# Reading a minibinder interface on coenzyme PQQ synthesis protein D

The binder covers a surface of coenzyme PQQ synthesis protein D from Terasakiella that runs across several strands and their connecting loops to a group of helices. Hydrophobic side chains, charged groups and exposed backbone all lie along it.

Target sequence: MVWRKTLENSPIRLNDSPAINPVYVFRWEESQQAHMLLYPEGLIKLNGPAGHIMNLIDGKRTVEDIVQALKDQFDAGDELGDDVYAFMETALDKGWIKV

Starting binder, 86 residues: QSFLDYPEEEREKNLEKYPPTIRKEVLLARLLAKLEKARQGKDKEEIKKLIDEIRDLLKNEKDMEDFKKKFEEAKKEAEKVIKEMQ

Co-folded model of the target and the binder:
Amino acid sequence: MVWRKTLENSPIRLNDSPAINPVYVFRWEESQQAHMLLYPEGLIKLNGPAGHIMNLIDGKRTVEDIVQALKDQFDAGDELGDDVYAFMETALDKGWIKV
Amino acid sequence: QSFLDYPEEEREKNLEKYPPTIRKEVLLARLLAKLEKARQGKDKEEIKKLIDEIRDLLKNEKDMEDFKKKFEEAKKEAEKVIKEMQ
């Protein structure tokens, strides 16, 4: 319930379908056992949770779809939505994703 | 518990700890970004130059499907600009 209210005042809406900013290549790097965003000046090494969220960001799934998919995958409660939303706000601010 | 730990960024100058192909991938990412800027600026000669450059870098690569896909998409969009200018 809290995370749905938070989205009301956010640049990210439940029905937005975020996509990875085309400047990045998102992929798994075996040598680091981590997902990465590759870009003109280097790379960003994602932690496990960030990688899981970014894996579902495809320009087709809505924010609501992504949260539900992660809740199902991790058998998690509504607090997961707060975490996903906070990450997406950060990612949007840093230019990693677009809505 | 929170997913909020920030990801770690590594700049190009600090990439020596990664496999050698990472530098080529960063170069490809840079050239694709330049191609998009050239498309937006409708710089026909720069578009042609960058398409040739990226093609040459990918020419004999058996891997790098993500970059090949991005290149084909970027090339298609940039070629629309060249066609419009003709």

All structures are computed, and every change in binding reflects how a prediction model rates the interface, with nothing measured. Each mutant is built on the best design so far and compared with it, and mutations always refer to the binder.

## 1. What does L4F + P7E + A29L do?

This mutant is predicted to strengthen binding and becomes the best design so far. In the binder's opening loop, Phe4 packs against target Leu80 and Asp83, where leucine made only glancing contact, while Glu7 gives up proline's packing on target Leu46 and Trp96. In helix 1, Leu29 keeps alanine's contacts with target Tyr39 and Pro40 and also reaches Val25 and Leu38. Added hydrophobic burial may explain the gain, but no single mutation can take the credit.

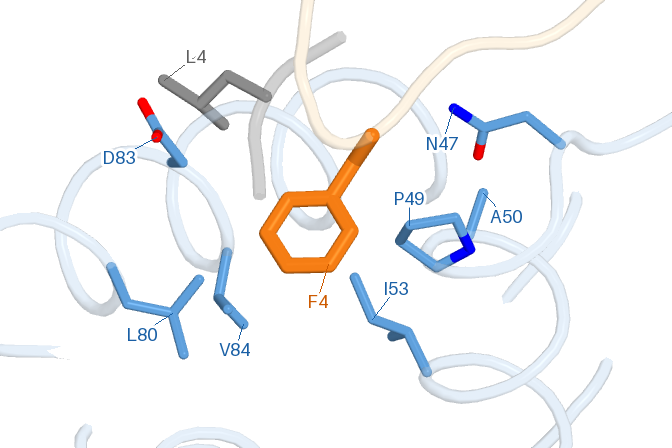
L4F, with the old binder overlaid on the new pose, shows the old side chain in gray, the new in orange and target residues including Leu80 and Asp83 in blue. Throughout, dashed lines are the polar contacts of just the one model drawn; the text follows the consensus of the predictions, so the two can differ.

## 2. How does Y18E fare?

Binding is predicted to weaken, so Tyr18 stays. This loop tyrosine lies against target Gln32, Met36 and Leu43. Glutamate hydrogen-bonds to Gln32 and still meets Leu43 but loses Met36, suggesting that a polar bond cannot replace the ring's coverage.

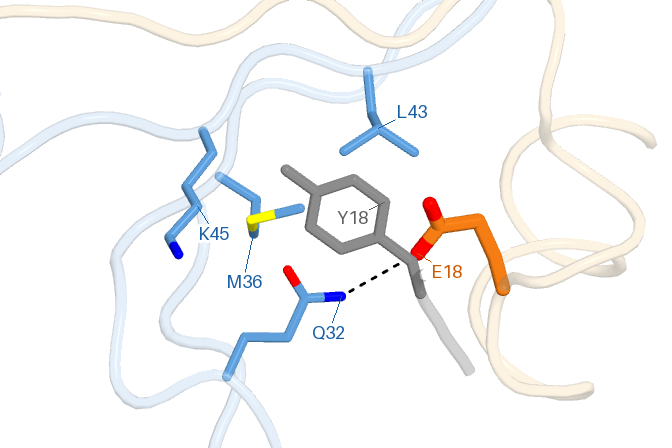
Y18E is shown with target Gln32, Met36 and Leu43.

## 3. What follows from Y18F + L29Y + F67H?

The combination is predicted to destabilize the complex severely and is dropped. Previously, Tyr18 covered the target's Met36 patch, while Leu29 and helix 3's Phe67 both met target Val25. The mutant has no reliable pose, so its contacts cannot identify a culprit.

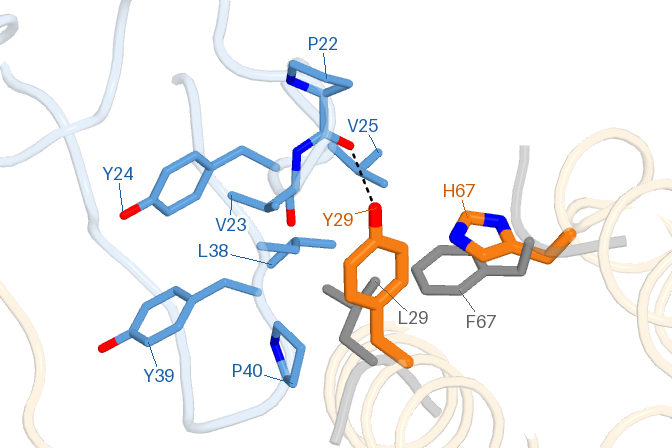
L29Y and F67H are shown with target Val25, Leu38, Tyr39 and Pro40.

## 4. Does E10Q matter?

Predicted binding is about the same, and Glu10 is kept. The loop glutamate only grazes target Glu41 and Gly42, whereas glutamine packs on target Lys45 and pairs with its backbone. Such pairing needs no particular side chain.

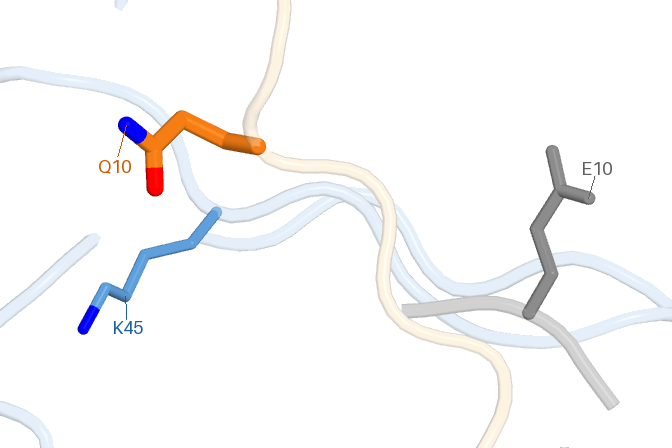
E10Q is shown with target Lys45.

## 5. What comes of D66E?

The mutation is predicted to stabilize the complex and is carried forward. Asp66, in helix 3, scarcely reaches target Val25, but glutamate rests against it. The extra methylene probably supplies nonpolar contact without changing the charge.

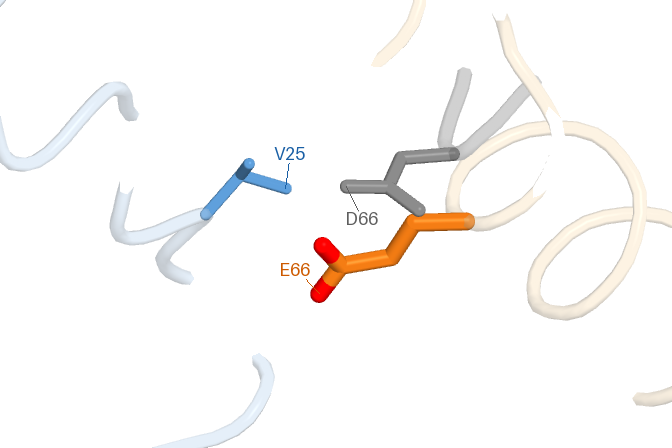
D66E is shown with target Val25.

## 6. What is the effect of D5G?

The complex is predicted to be about as stable, so Asp5 remains. Both residues hydrogen-bond to target Asn47 through their own backbone, which may be why this loop side chain is dispensable.

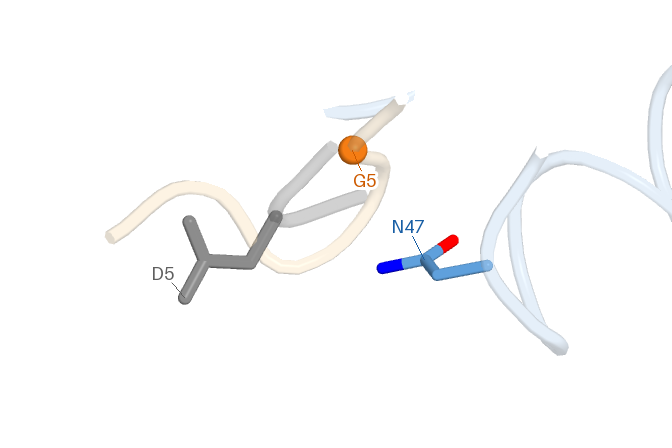
D5G is shown with target Asn47.

## 7. How does F3Y + Y18F + E66F fare?

Predicted binding weakens sharply, and the mutant is set aside. Loop residue Phe3 contacts target Pro49, Ile53, Phe74, Leu80 and Asp83; tyrosine keeps only Pro49 and Asp83. Phe18 and Phe66 retain their predecessors' partners, though binder Lys70 leaves target Val25. A hydroxyl may suit the hydrophobic patch poorly, but its effect is not isolated.

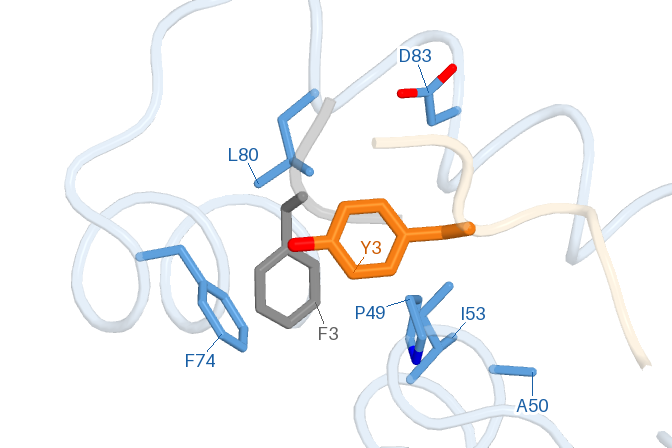
F3Y is shown with target Pro49, Ile53, Phe74, Leu80 and Asp83.

## 8. What does R11K do?

It leaves predicted binding essentially unchanged and is not adopted. Loop residue Arg11 hydrogen-bonds to target Tyr39 and packs on Ile44, while lysine merely brushes Tyr39 and Glu41. Arginine's particular contacts appear to contribute little.

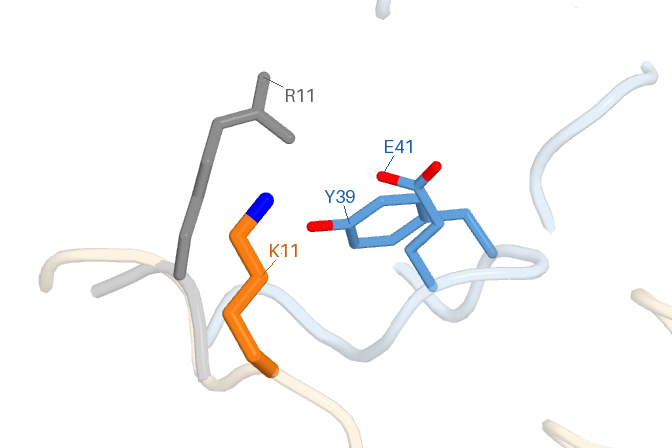
R11K is shown with target Tyr39 and Glu41.

## 9. What does Y18E do with Glu66 in place?

It is again predicted to weaken binding, and tyrosine stays. Glutamate makes the same trade, gaining a hydrogen bond to target Gln32 and losing Met36. The repeat supports a preference for a broad, uncharged side chain here.

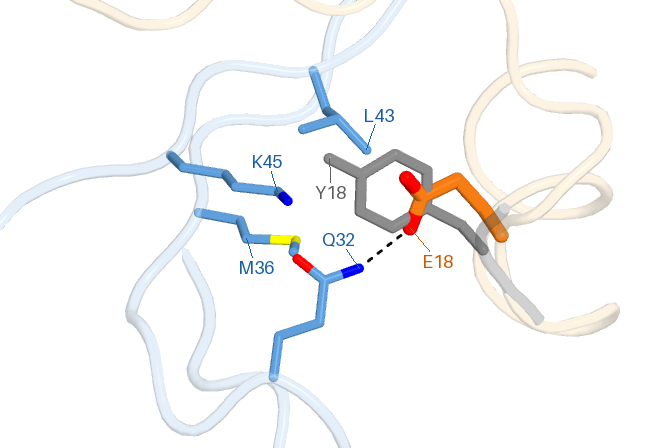
Y18E is shown beside target Gln32, Met36, Leu43 and Lys45.

## 10. Does E10V matter?

Predicted stability holds level, so Glu10 remains. In the best design so far, it now pairs with the backbone of target Lys45; valine pairs with and packs on Leu43 instead. The loop seems able to settle along this strand in several comparable ways.

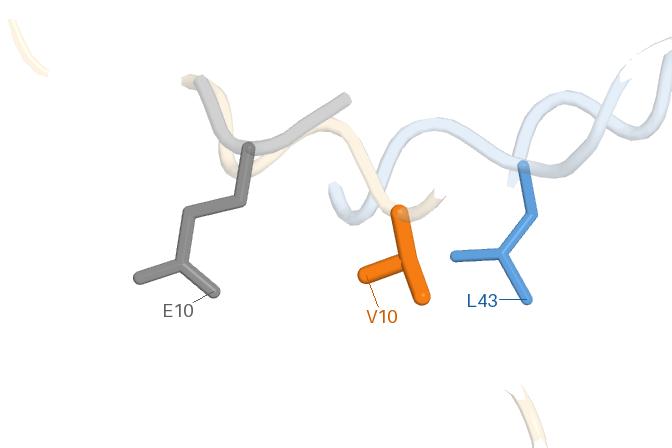
E10V is shown with target Leu43.

## 11. What comes of F4S?

Little change in binding is predicted, and Phe4 is retained. Its ring contacts target Pro49, Ile53, Asp83 and Phe87, while serine only skims Asp83. The contacts do not explain this tolerance, which cautions against crediting Phe4 for the first mutant's gain.

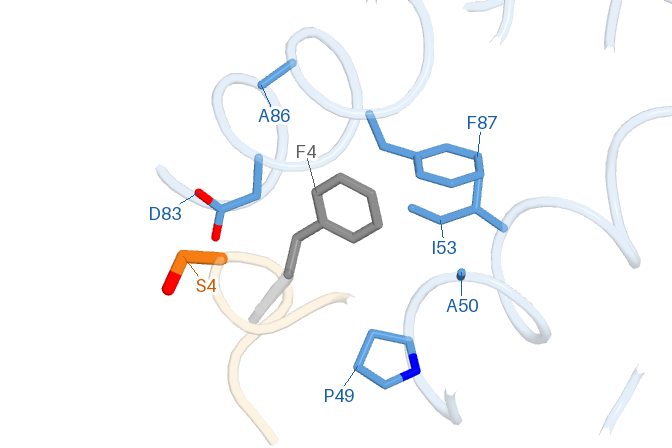
F4S is shown with target Pro49, Ile53, Asp83 and Phe87.

## 12. What is the effect of R30L?

A large destabilization of the complex is predicted, so Arg30 stays. From helix 1, arginine packs on target Pro40 and hydrogen-bonds to its backbone. Leucine preserves the packing but has no side-chain donor, which points to that bond as an anchor.

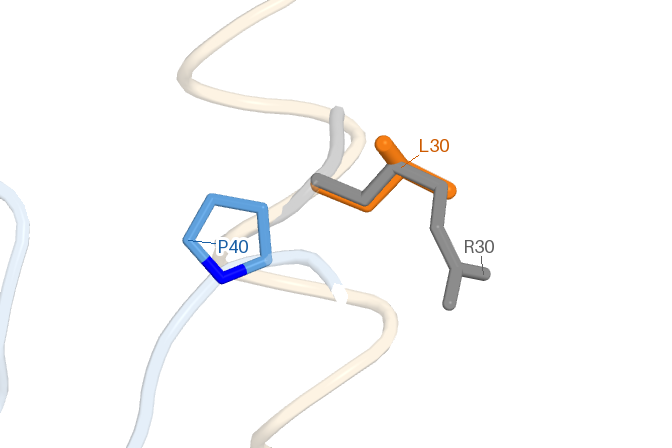
R30L is shown with target Pro40.

## 13. What follows from F4I + Y18F + V26I?

The mutant is predicted to weaken binding greatly and is discarded. The pose shifts: Ile4 stays near target Ile53 and Phe87, but Phe18 leaves the Met36 patch for target Glu41 and Gly42. In helix 1, Ile26 loosens valine's contact with Gly42. Extra bulk there could displace the helix, although any of the mutations might contribute.

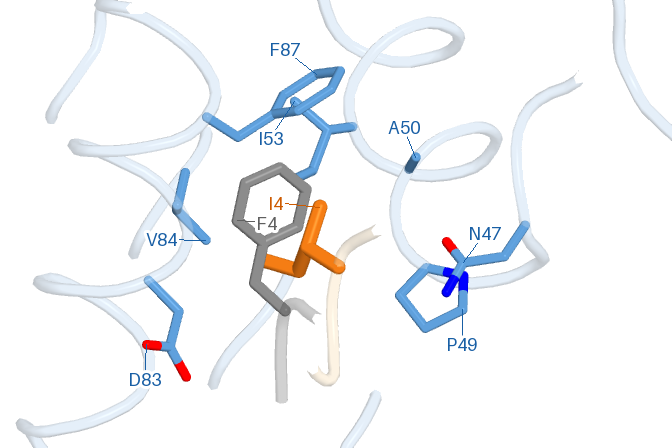
F4I is shown with target Ala50, Ile53, Asp83, Val84 and Phe87.

## 14. What does Y6K do?

Predicted binding hardly moves, and Tyr6 is kept. This loop tyrosine packs on target Phe87 and Thr90 and hydrogen-bonds to the latter, whereas lysine finds no lasting partner. Those contacts seem peripheral.

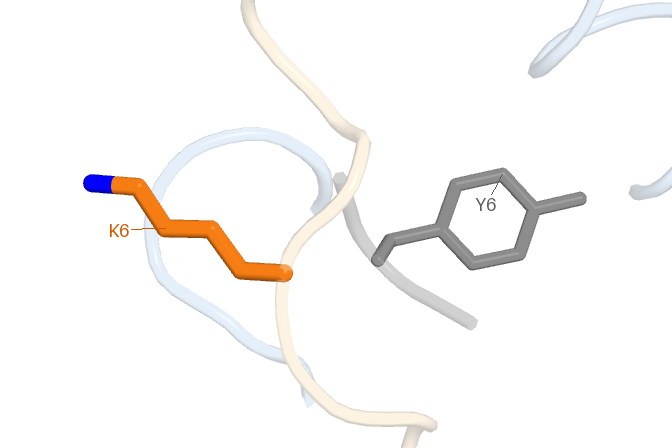
Y6K is shown with no target residue close enough to draw.

## 15. How does L29I fare?

The swap is predicted to destabilize the complex, so leucine stays. Isoleucine meets the same target residues, Val25, Leu38, Tyr39 and Pro40, but binder Glu66 loses Val25 and Lys70 loses its hydrogen bond to target Pro22. Branching closer to the backbone may alter how helix 3 sits.

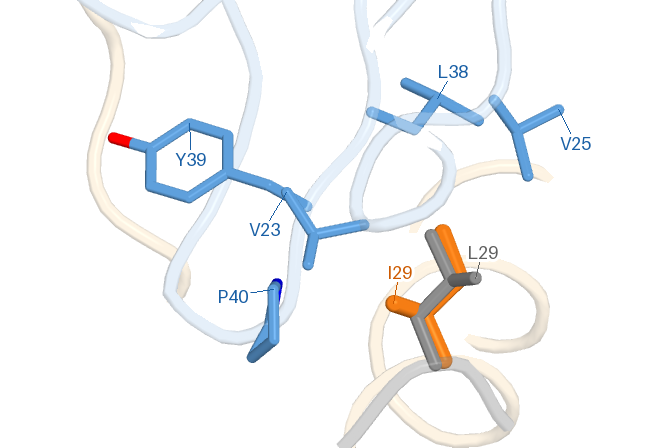
L29I is shown with target Val25, Leu38, Tyr39 and Pro40.

## 16. What comes of L29K?

Binding is predicted to be far weaker, and Leu29 is kept. No dependable pose emerges, so the explanation is an inference: lysine would bring a charge into the largely hydrophobic site that leucine fills.

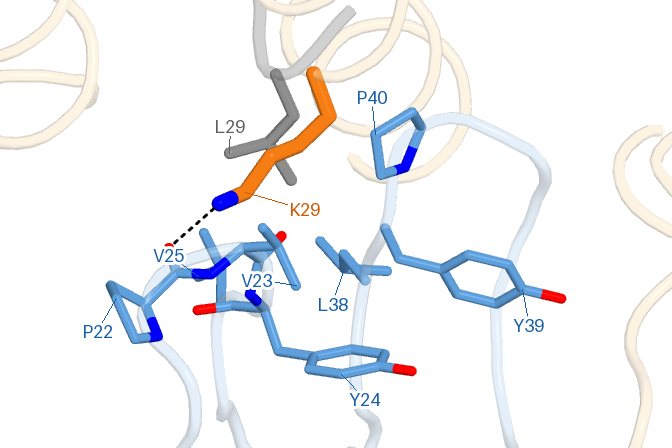
L29K is shown with target Val25, Leu38, Tyr39 and Pro40.

## 17. Does F67Q matter?

It is predicted to weaken binding and is not retained. Phe67 rests on target Val25, while glutamine makes no steady target contact. Binder Glu66 and Lys70 also lose their hold, suggesting that a polar residue here unsettles helix 3.

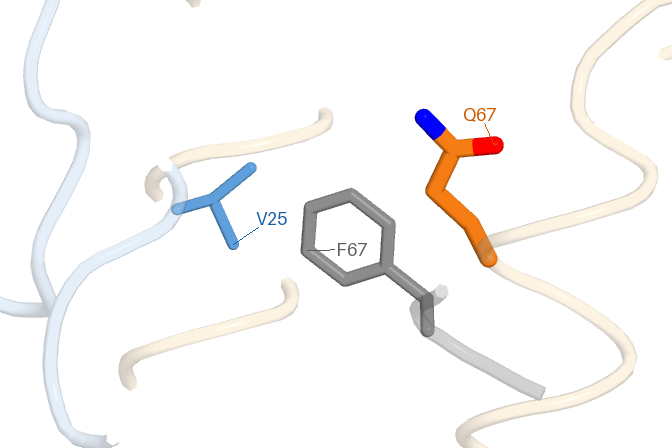
F67Q is shown with target Val25.

## 18. What is the effect of F67I?

Isoleucine is predicted to stabilize the complex, giving a new best design so far. It makes less contact with target Val25 than phenylalanine does, so direct packing does not explain the gain. A compact hydrophobic residue may seat helix 3 better than either the ring or polar glutamine.

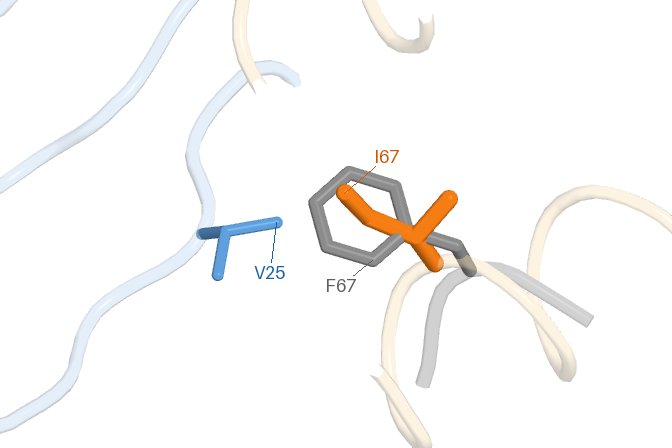
F67I is shown with target Val25.

## 19. How does E9D + K13R + V26A fare?

The combination is predicted to weaken binding substantially and is dropped. In the loop, Asp9 trades glutamate's contact with target Lys45 for packing on Ile44 and Trp96 and a salt bridge to Lys94. Arg13 loses lysine's salt bridge to target Glu41, and Ala26 loses valine's packing on Gly42. Losses around this target loop may outweigh the new contacts, but the effects cannot be separated.

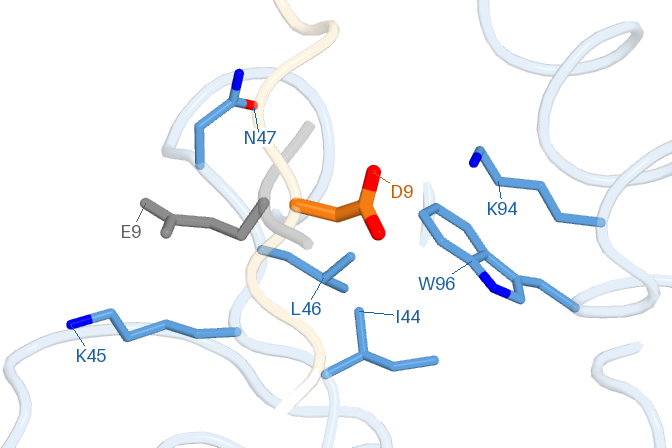
E9D is shown with target Ile44, Lys45, Lys94 and Trp96.

## What the target wants from a binder

The best design overall is mutant 18, carrying L4F + P7E + A29L + D66E + F67I. It is predicted to bind far more strongly than the start, with a confidently modelled interface.

Final sequence: QSFFDYEEEEREKNLEKYPPTIRKEVLLLRLLAKLEKARQGKDKEEIKKLIDEIRDLLKNEKDMEEIKKKFEEAKKEAEKVIKEMQ

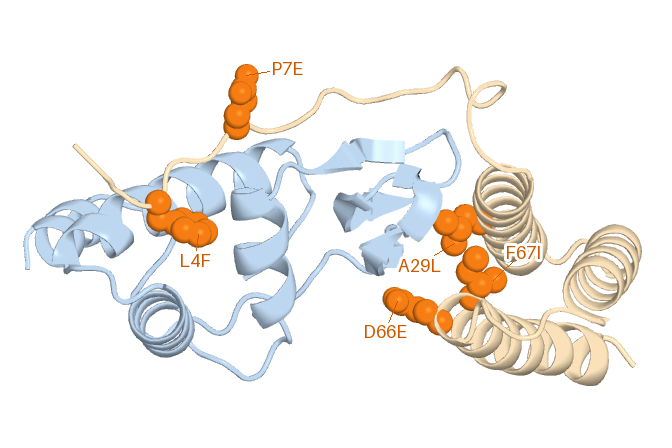
The final complex shows the target in pale blue, the binder in pale orange and side chains that differ from the start as orange spheres.

The predictions favor a binder centered on target Val25, Leu38, Tyr39 and Pro40. They favor leucine at binder position 29, a hydrogen-bond donor like Arg30 for the Pro40 backbone, and Tyr18 across target Gln32, Met36 and Leu43. In helix 3, glutamate's reach suits position 66, and compact, hydrophobic isoleucine suits 67.

Binder Phe3, Lys13 and Val26 are worth keeping, though they change only in combinations. Positions 4, 5, 6, 10 and 11 tolerate the single substitutions tried, even though Phe4 covers the target's Ile53 patch in the final model.

The predictions argue against lysine or isoleucine at binder position 29, leucine at 30, glutamate at 18 and glutamine at 67. Y18F also deserves caution: every mutant containing it is predicted to bind far more weakly, but it is never tested alone.